Client: What surface does the binder cover on this ImmA/IrrE family metallo-endopeptidase from Lactiplantibacillus plantarum?

Consultant: A largely helical face, bordered by strands near the target's N-terminus, with hydrophobic side chains among charged ones. All structures and binding changes here come from computation, not laboratory measurement.

Client: The target sequence is: MNVQFNNLGSNIYGYNNNSHRIPMIVINNTIDERTQDGVCYHEIFHIRHHKGFNTQFFAINTTSFLSDDNETEANKFMLAMLKEEYGWSKQEDVLDFLDFFKLPHELASLI

The starting design, a minibinder with two main helices, is: MRLPLSRRLGEMSDAEAEEFVSSVYRRFVRAQGGGDSETLARDAALVAASVVQAVRVRLAQRQ

Folding the sequences together gives this model.
Amino acid sequence: MNVQFNNLGSNIYGYNNNSHRIPMIVINNTIDERTQDGVCYHEIFHIRHHKGFNTQFFAINTTSFLSDDNETEANKFMLAMLKEEYGWSKQEDVLDFLDFFKLPHELASLI
Amino acid sequence: MRLPLSRRLGEMSDAEAEEFVSSVYRRFVRAQGGGDSETLARDAALVAASVVQAVRVRLAQRQ
Repeated sequence: MNVQFNNLGSNIYGYNNNSHRIPMIVINNTIDERTQDGVCYHEIFHIRHHKGFNTQFFAINTTSFLSDDNETEANKFMLAMLKEEYGWSKQEDVLDFLDFFKLPHELASLI
Repeated sequence: MRLPLSRRLGEMSDAEAEEFVSSVYRRFVRAQGGGDSETLARDAALVAASVVQAVRVRLAQRQ
């Protein structure tokens, strides 16, 4: 797996290319470091579970998070990893958790 | 103040970090109702190696 951290502008958290012999992930290095952790986990899930697909993880506009089963799976794995980092428990505020990682509040439904 | 997981993983050996990620992955898959033990172990190892690689690349770029 090739891993790169590059400036992707303001609209893309990261992307993967899983169509070739050696898969690649690219993580936007202009976003918060805690968000970059989540993006890594999201893209790695795609590389390992969604072979033959190339996907882009868009930074927030509200249109892409909830309509695709593959994206939902990748986001659930991302959130599972971030819960370990945060020490998440059900007593804690979901929106504080998402704010800590600078992730969209639309993800609250997956927590 | 909580530390980012990539920092914590960066301070572990590769074996320790891979076991940590593998255990999170296995717990995640079992919570989704999936996975036989052989497929789960293989997938957990691949995911864990990939996460540790990404962490090592990220930390190397910060020099």

What does V24A/V51Q do to the binder?

Consultant: It is predicted to destabilize the complex severely, leaving no reliable binding mode. V24 originally rests against target M81 and E84, and V51 against target Y41 and I44. Shrinking one valine and making the other polar probably weakens hydrophobic packing.

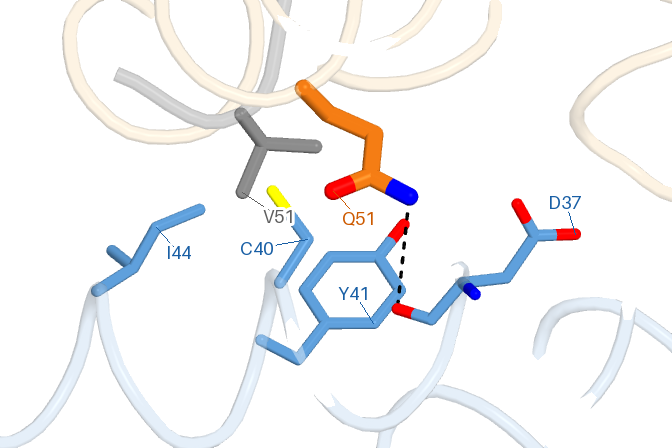
V51Q is shown near target Y41 and I44, with the old side chain gray, the new one orange and target residues blue. Each close-up shows one of several predicted models, with close polar atoms joined by dashes; the description keeps to bonds found in a majority of the models.

Client: And P4H/Q53G?

Consultant: Predicted binding is essentially unchanged. H4, in the N-terminal loop, gains a hydrogen bond to target D37, while G53 gives up the glutamine's contacts with target M1 and V3. These may offset each other; the starting design stays.

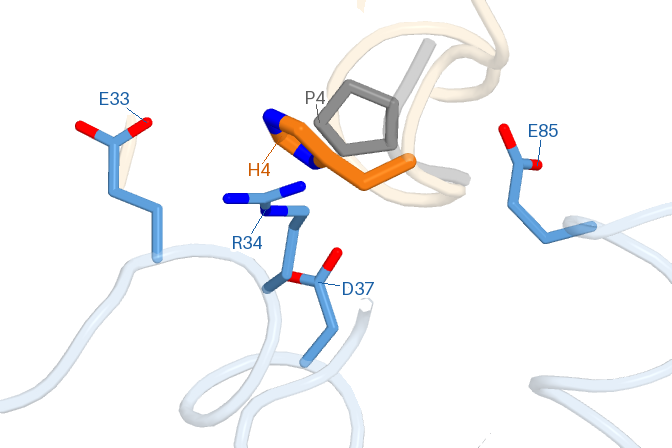
P4H is shown with target R34 and D37.

Client: What about L5M/Y25F?

Consultant: Predicted binding improves, making this the current lead. On the first helix, F25 loses the tyrosine's hydrogen bond to target H49 but touches F45 as well as H49 and F77, so this aromatic patch may prefer a nonpolar ring. M5 loses the leucine's hold on target E85, and the binder shifts, so neither substitution earns sole credit.

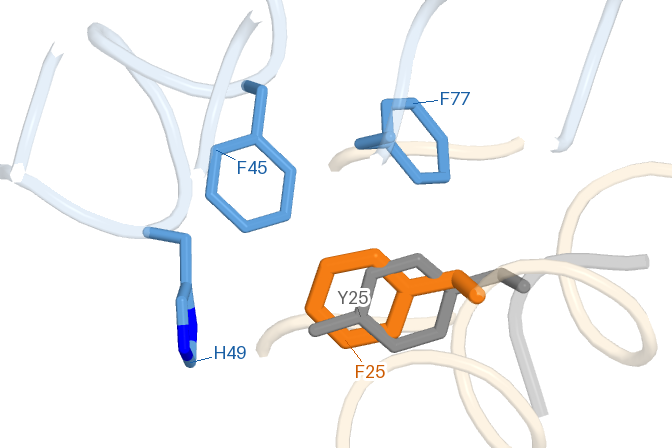
Y25F is shown among target F45, H49 and F77.

Client: How does M1P/L3Y/S50D fare?

Consultant: It is predicted to stabilize the complex and becomes the current lead. On the second helix, D50 turns the serine's hydrogen bond with target R48 into a salt bridge. Y3 reaches target Y86, W88, F97 and F100, which the leucine scarcely approached, and hydrogen-bonds to E92. P1 loses contact with target F100. Either gain could be responsible.

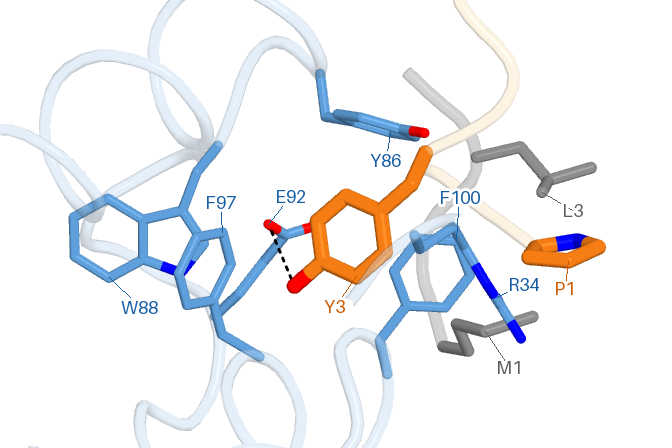
L3Y and M1P are shown with target Y86, W88, E92, F97 and F100.

Client: What happens with V24Y/R58F/Q61D?

Consultant: Predicted binding falls sharply. F58 finds hydrophobic neighbors, including target V3 and I27, but forfeits the arginine's salt bridges to E33 and D37, a plausible cost. Y24 and D61 keep their predecessors' partners, while binder Y3 loses several.

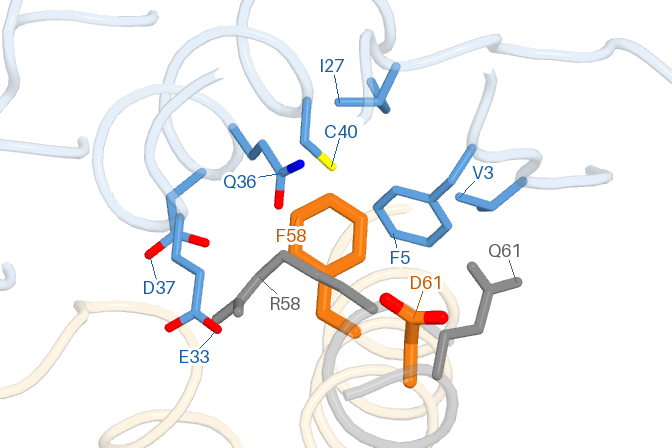
R58F and Q61D are shown with target V3, F5, I27, E33 and D37.

Client: And R8K/R27A?

Consultant: Predicted binding is greatly reduced. K8 lets go of target E85 and Y86, and A27 cannot form the arginine's salt bridge with E84. The binder shifts, bringing A27 against target F77, A80 and M81, so the arginines may help hold it in register.

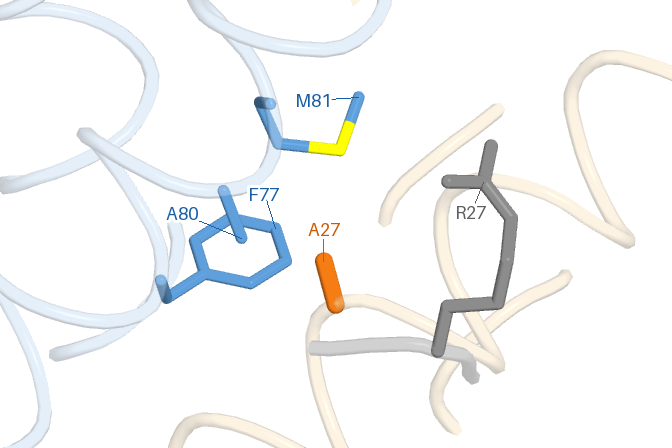
R27A is shown with target F77, A80 and M81, the old binder overlaid on the new pose.

Client: What about F25V/D43Q?

Consultant: The pair is predicted to destabilize the complex strongly. Of the phenylalanine's partners, target F45, H49 and F77, V25 reaches only F77. Position 43 makes little contact either way, so the missing ring is the likelier cause.

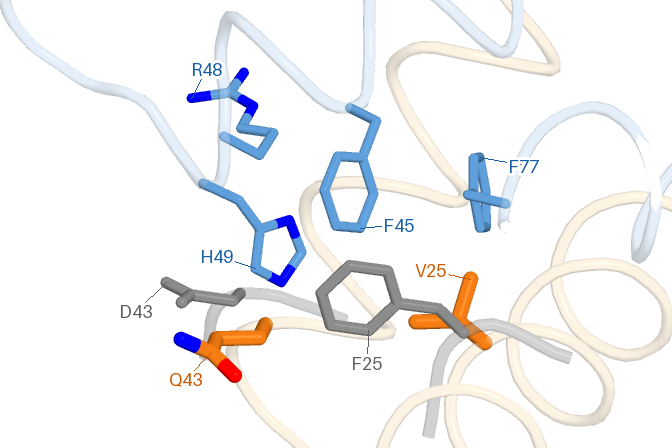
F25V and D43Q are shown with target F45, R48, H49 and F77.

Client: How does Y3R/M5L compare?

Consultant: Predicted binding holds about level, and the current lead stays. R3 trades most of the tyrosine's aromatic contacts for a salt bridge to target E92. L5 settles against target E85, Y86, F100 and F101, perhaps compensating.

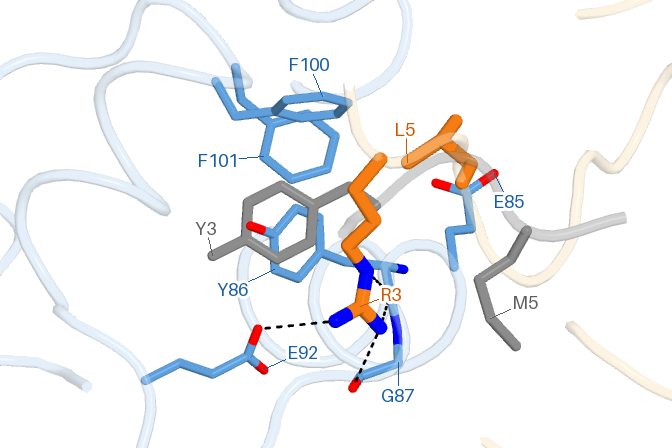
Y3R and M5L are shown with target Y86, E92, F100 and F101, the old binder overlaid on the new pose.

Client: And V24Y/D50W?

Consultant: Predicted binding drops steeply, with no dependable placement of the binder. Tryptophan cannot replace the aspartate's salt bridge to target R48, and both bulky rings may crowd sites that smaller residues fill.

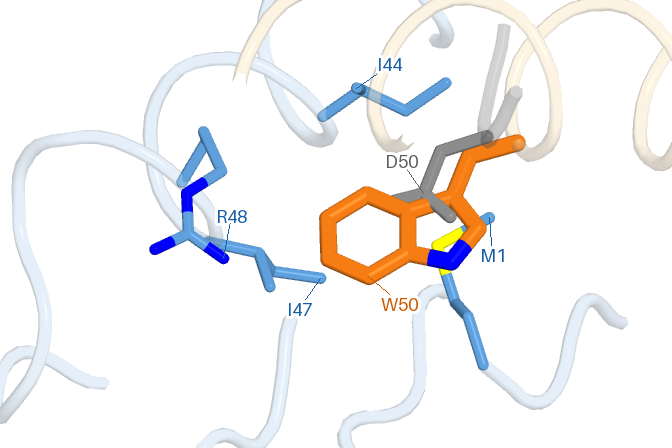
D50W is shown with target M1, I44 and R48.

Client: What does G35V/R62Q do?

Consultant: Predicted binding is improved, and this candidate becomes the current lead. In the loop between the helices, V35 touches target H49, where glycine had no lasting contact, and binder V29 now meets target F45. Q62 gives up a salt bridge to target E33. Broader cover of the aromatic patch plausibly outweighs that.

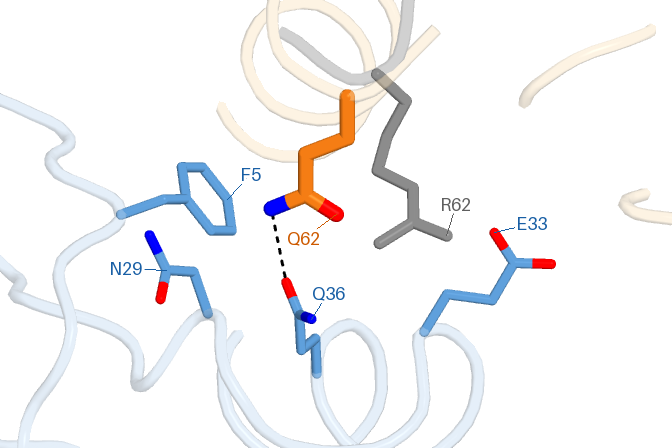
R62Q is shown with target E33 and Q36.

Client: And P4R/S6D?

Consultant: There is no real change in predicted binding, so neither is kept. Both old residues only graze target Y86; R4 remains peripheral and D6 finds no stable partner.

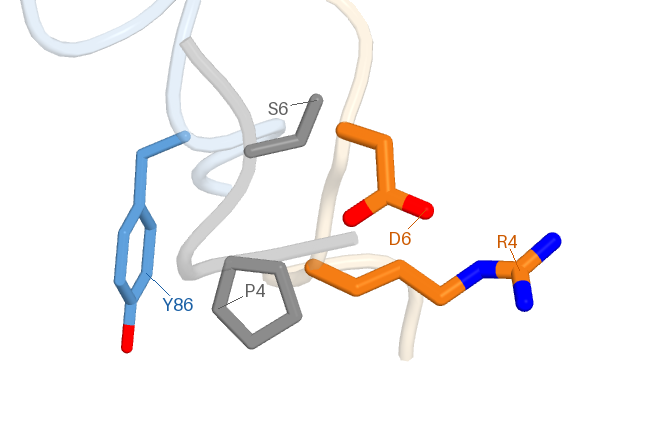
P4R and S6D are shown with target Y86.

Client: What about Y3E/S6T?

Consultant: Predicted binding is reduced. In the current lead, Y3 and S6 only brush target Y86, and their replacements make no lasting contact. Such faint losses do little to explain the result.

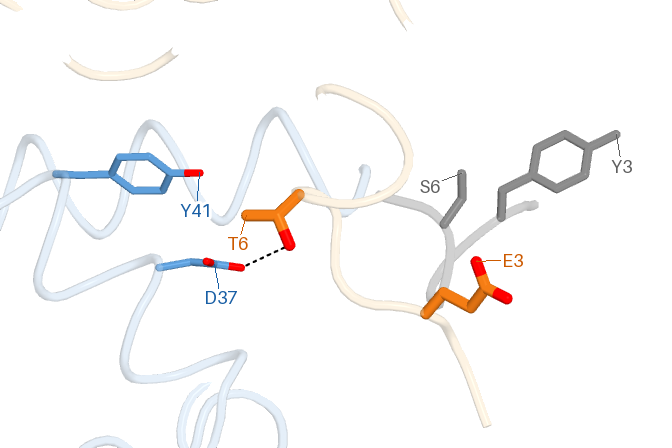
Y3E and S6T are shown with target D37 and Y41, the old binder overlaid on the new pose.

Client: How does R7A/D50E fare?

Consultant: It is predicted to destabilize the complex. A7 gains a backbone hydrogen bond to target Y86, and E50 preserves the salt bridge to R48. Yet binder F25 and V35 lose target H49, and V29 loses F45. The longer acid might nudge the binder away from that patch.

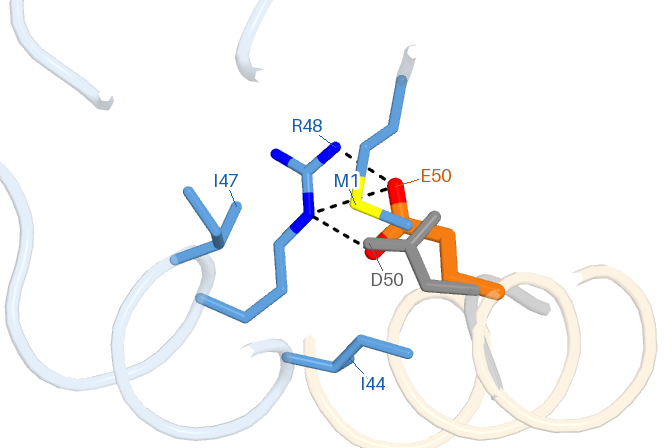
D50E is shown with target M1, I44 and R48.

Client: And F25Y/F28W?

Consultant: Predicted binding is much reduced. Y25 hydrogen-bonds to target H49 again but loses F45, while W28 exchanges target E73 for A80. Binder V29 and V35 also lose their contacts, suggesting that the enlarged rings fit less well.

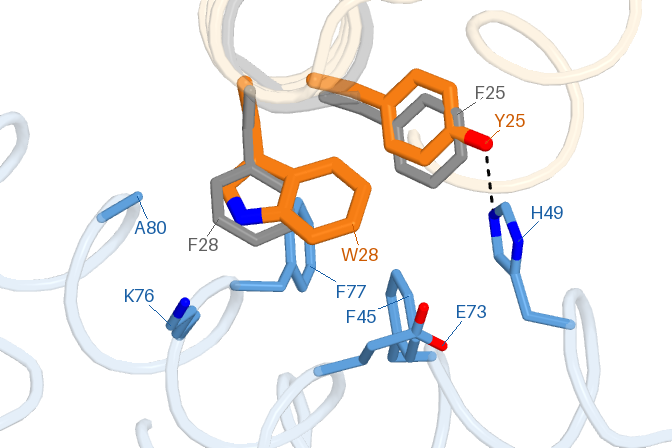
F28W and F25Y are shown with target F45, H49, E73, F77 and A80.

Client: What happens with R8I/F25L?

Consultant: This is predicted to destabilize the complex markedly. I8 loosens the contact with target E85, and L25, like valine, keeps F77 but misses F45 and H49. Hydrophobicity alone seems insufficient at position 25 without the ring's reach.

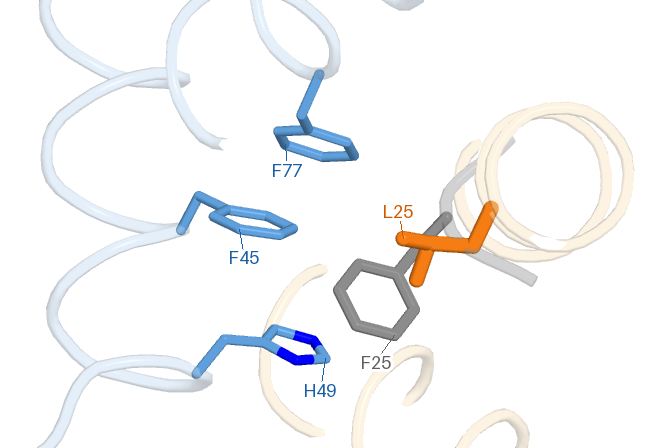
F25L is shown with target F45, H49 and F77.

Client: And R27H/V57P?

Consultant: Predicted binding suffers a large reduction. H27 loses the salt bridge to target E84, and P57 loses the valine's contacts with target V3 and F5. Proline may also distort the second helix.

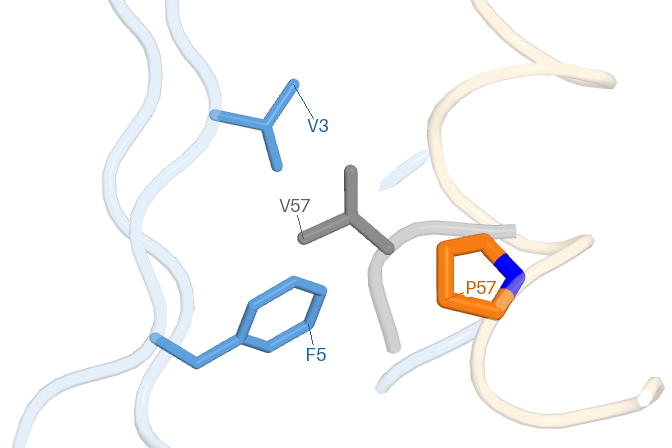
V57P is shown with target V3 and F5.

Client: What about A54R/R58L?

Consultant: Predicted binding is far lower. R54 forms a salt bridge to target D37, but L58 loses those to E33 and D37. Binder positions 53, 54 and 57 all leave target V3, so an arginine at 54 may be too large for this spot.

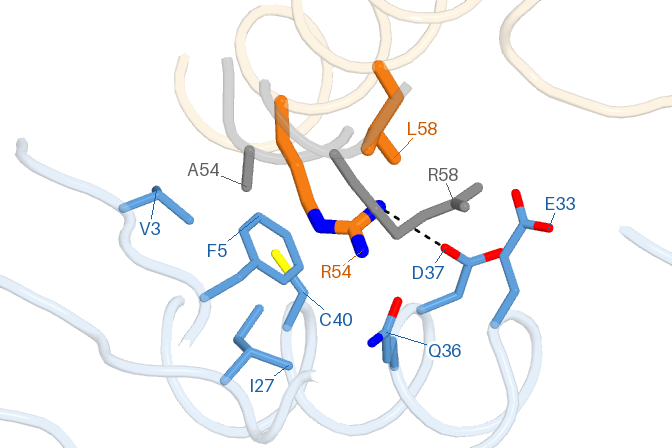
A54R and R58L are shown with target V3, F5, E33, D37 and C40.

Client: How does L46F/D50N compare?

Consultant: It is predicted to destabilize the complex substantially. F46 adds contact with target I47, but neutral N50 loses the salt bridge to R48. Binder D43 pairs with R48 instead, and contacts with target F45 and H49 thin out. The lost charge may matter, though the added ring could too.

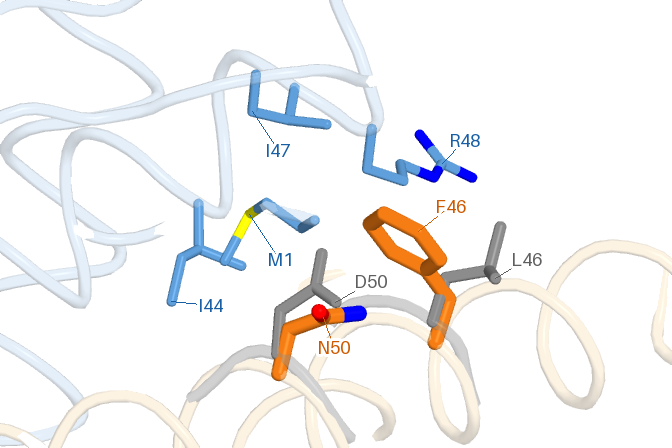
D50N and L46F are shown with target M1, I44, I47 and R48.

Client: Which design comes out best overall?

Consultant: The one carrying M1P/L3Y/L5M/Y25F/G35V/S50D/R62Q. Its predicted binding is greatly improved over the start, and its modelled interface is confident.

Its sequence is: PRYPMSRRLGEMSDAEAEEFVSSVFRRFVRAQGGVDSETLARDAALVAADVVQAVRVRLAQQQ

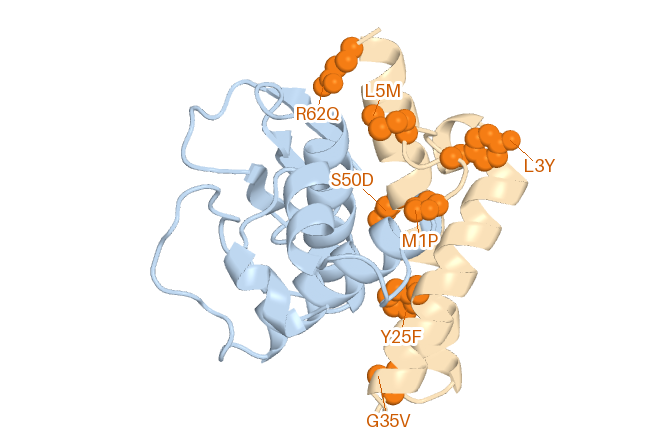
The final complex is shown with the target pale blue, the binder pale orange and side chains that differ from the start as orange spheres.

Client: So what does this target want from a binder?

Consultant: The predictions favor nonpolar cover over target F45, H49 and F77, supplied by binder F25 and F28 with V29 and V35 alongside. They also favor compact hydrophobic residues: V24 against target M81, V51 against Y41 and I44, and A54 and V57 along the strand bearing V3 and F5.

Around these, the favored charges are binder R27 for target E84, D50 for target R48, and R58 for target E33 and D37. Binder R8 also lies against target E85, while the residues preceding it make no firm contact in the final model.

Since substitutions always come in groups, single-position preferences remain inferences. Still, the predictions argue against aliphatic residues or tyrosine at 25, removing those salt bridges, lengthening the acid at 50, bulky side chains at 24, 50 or 54, and proline in the second helix.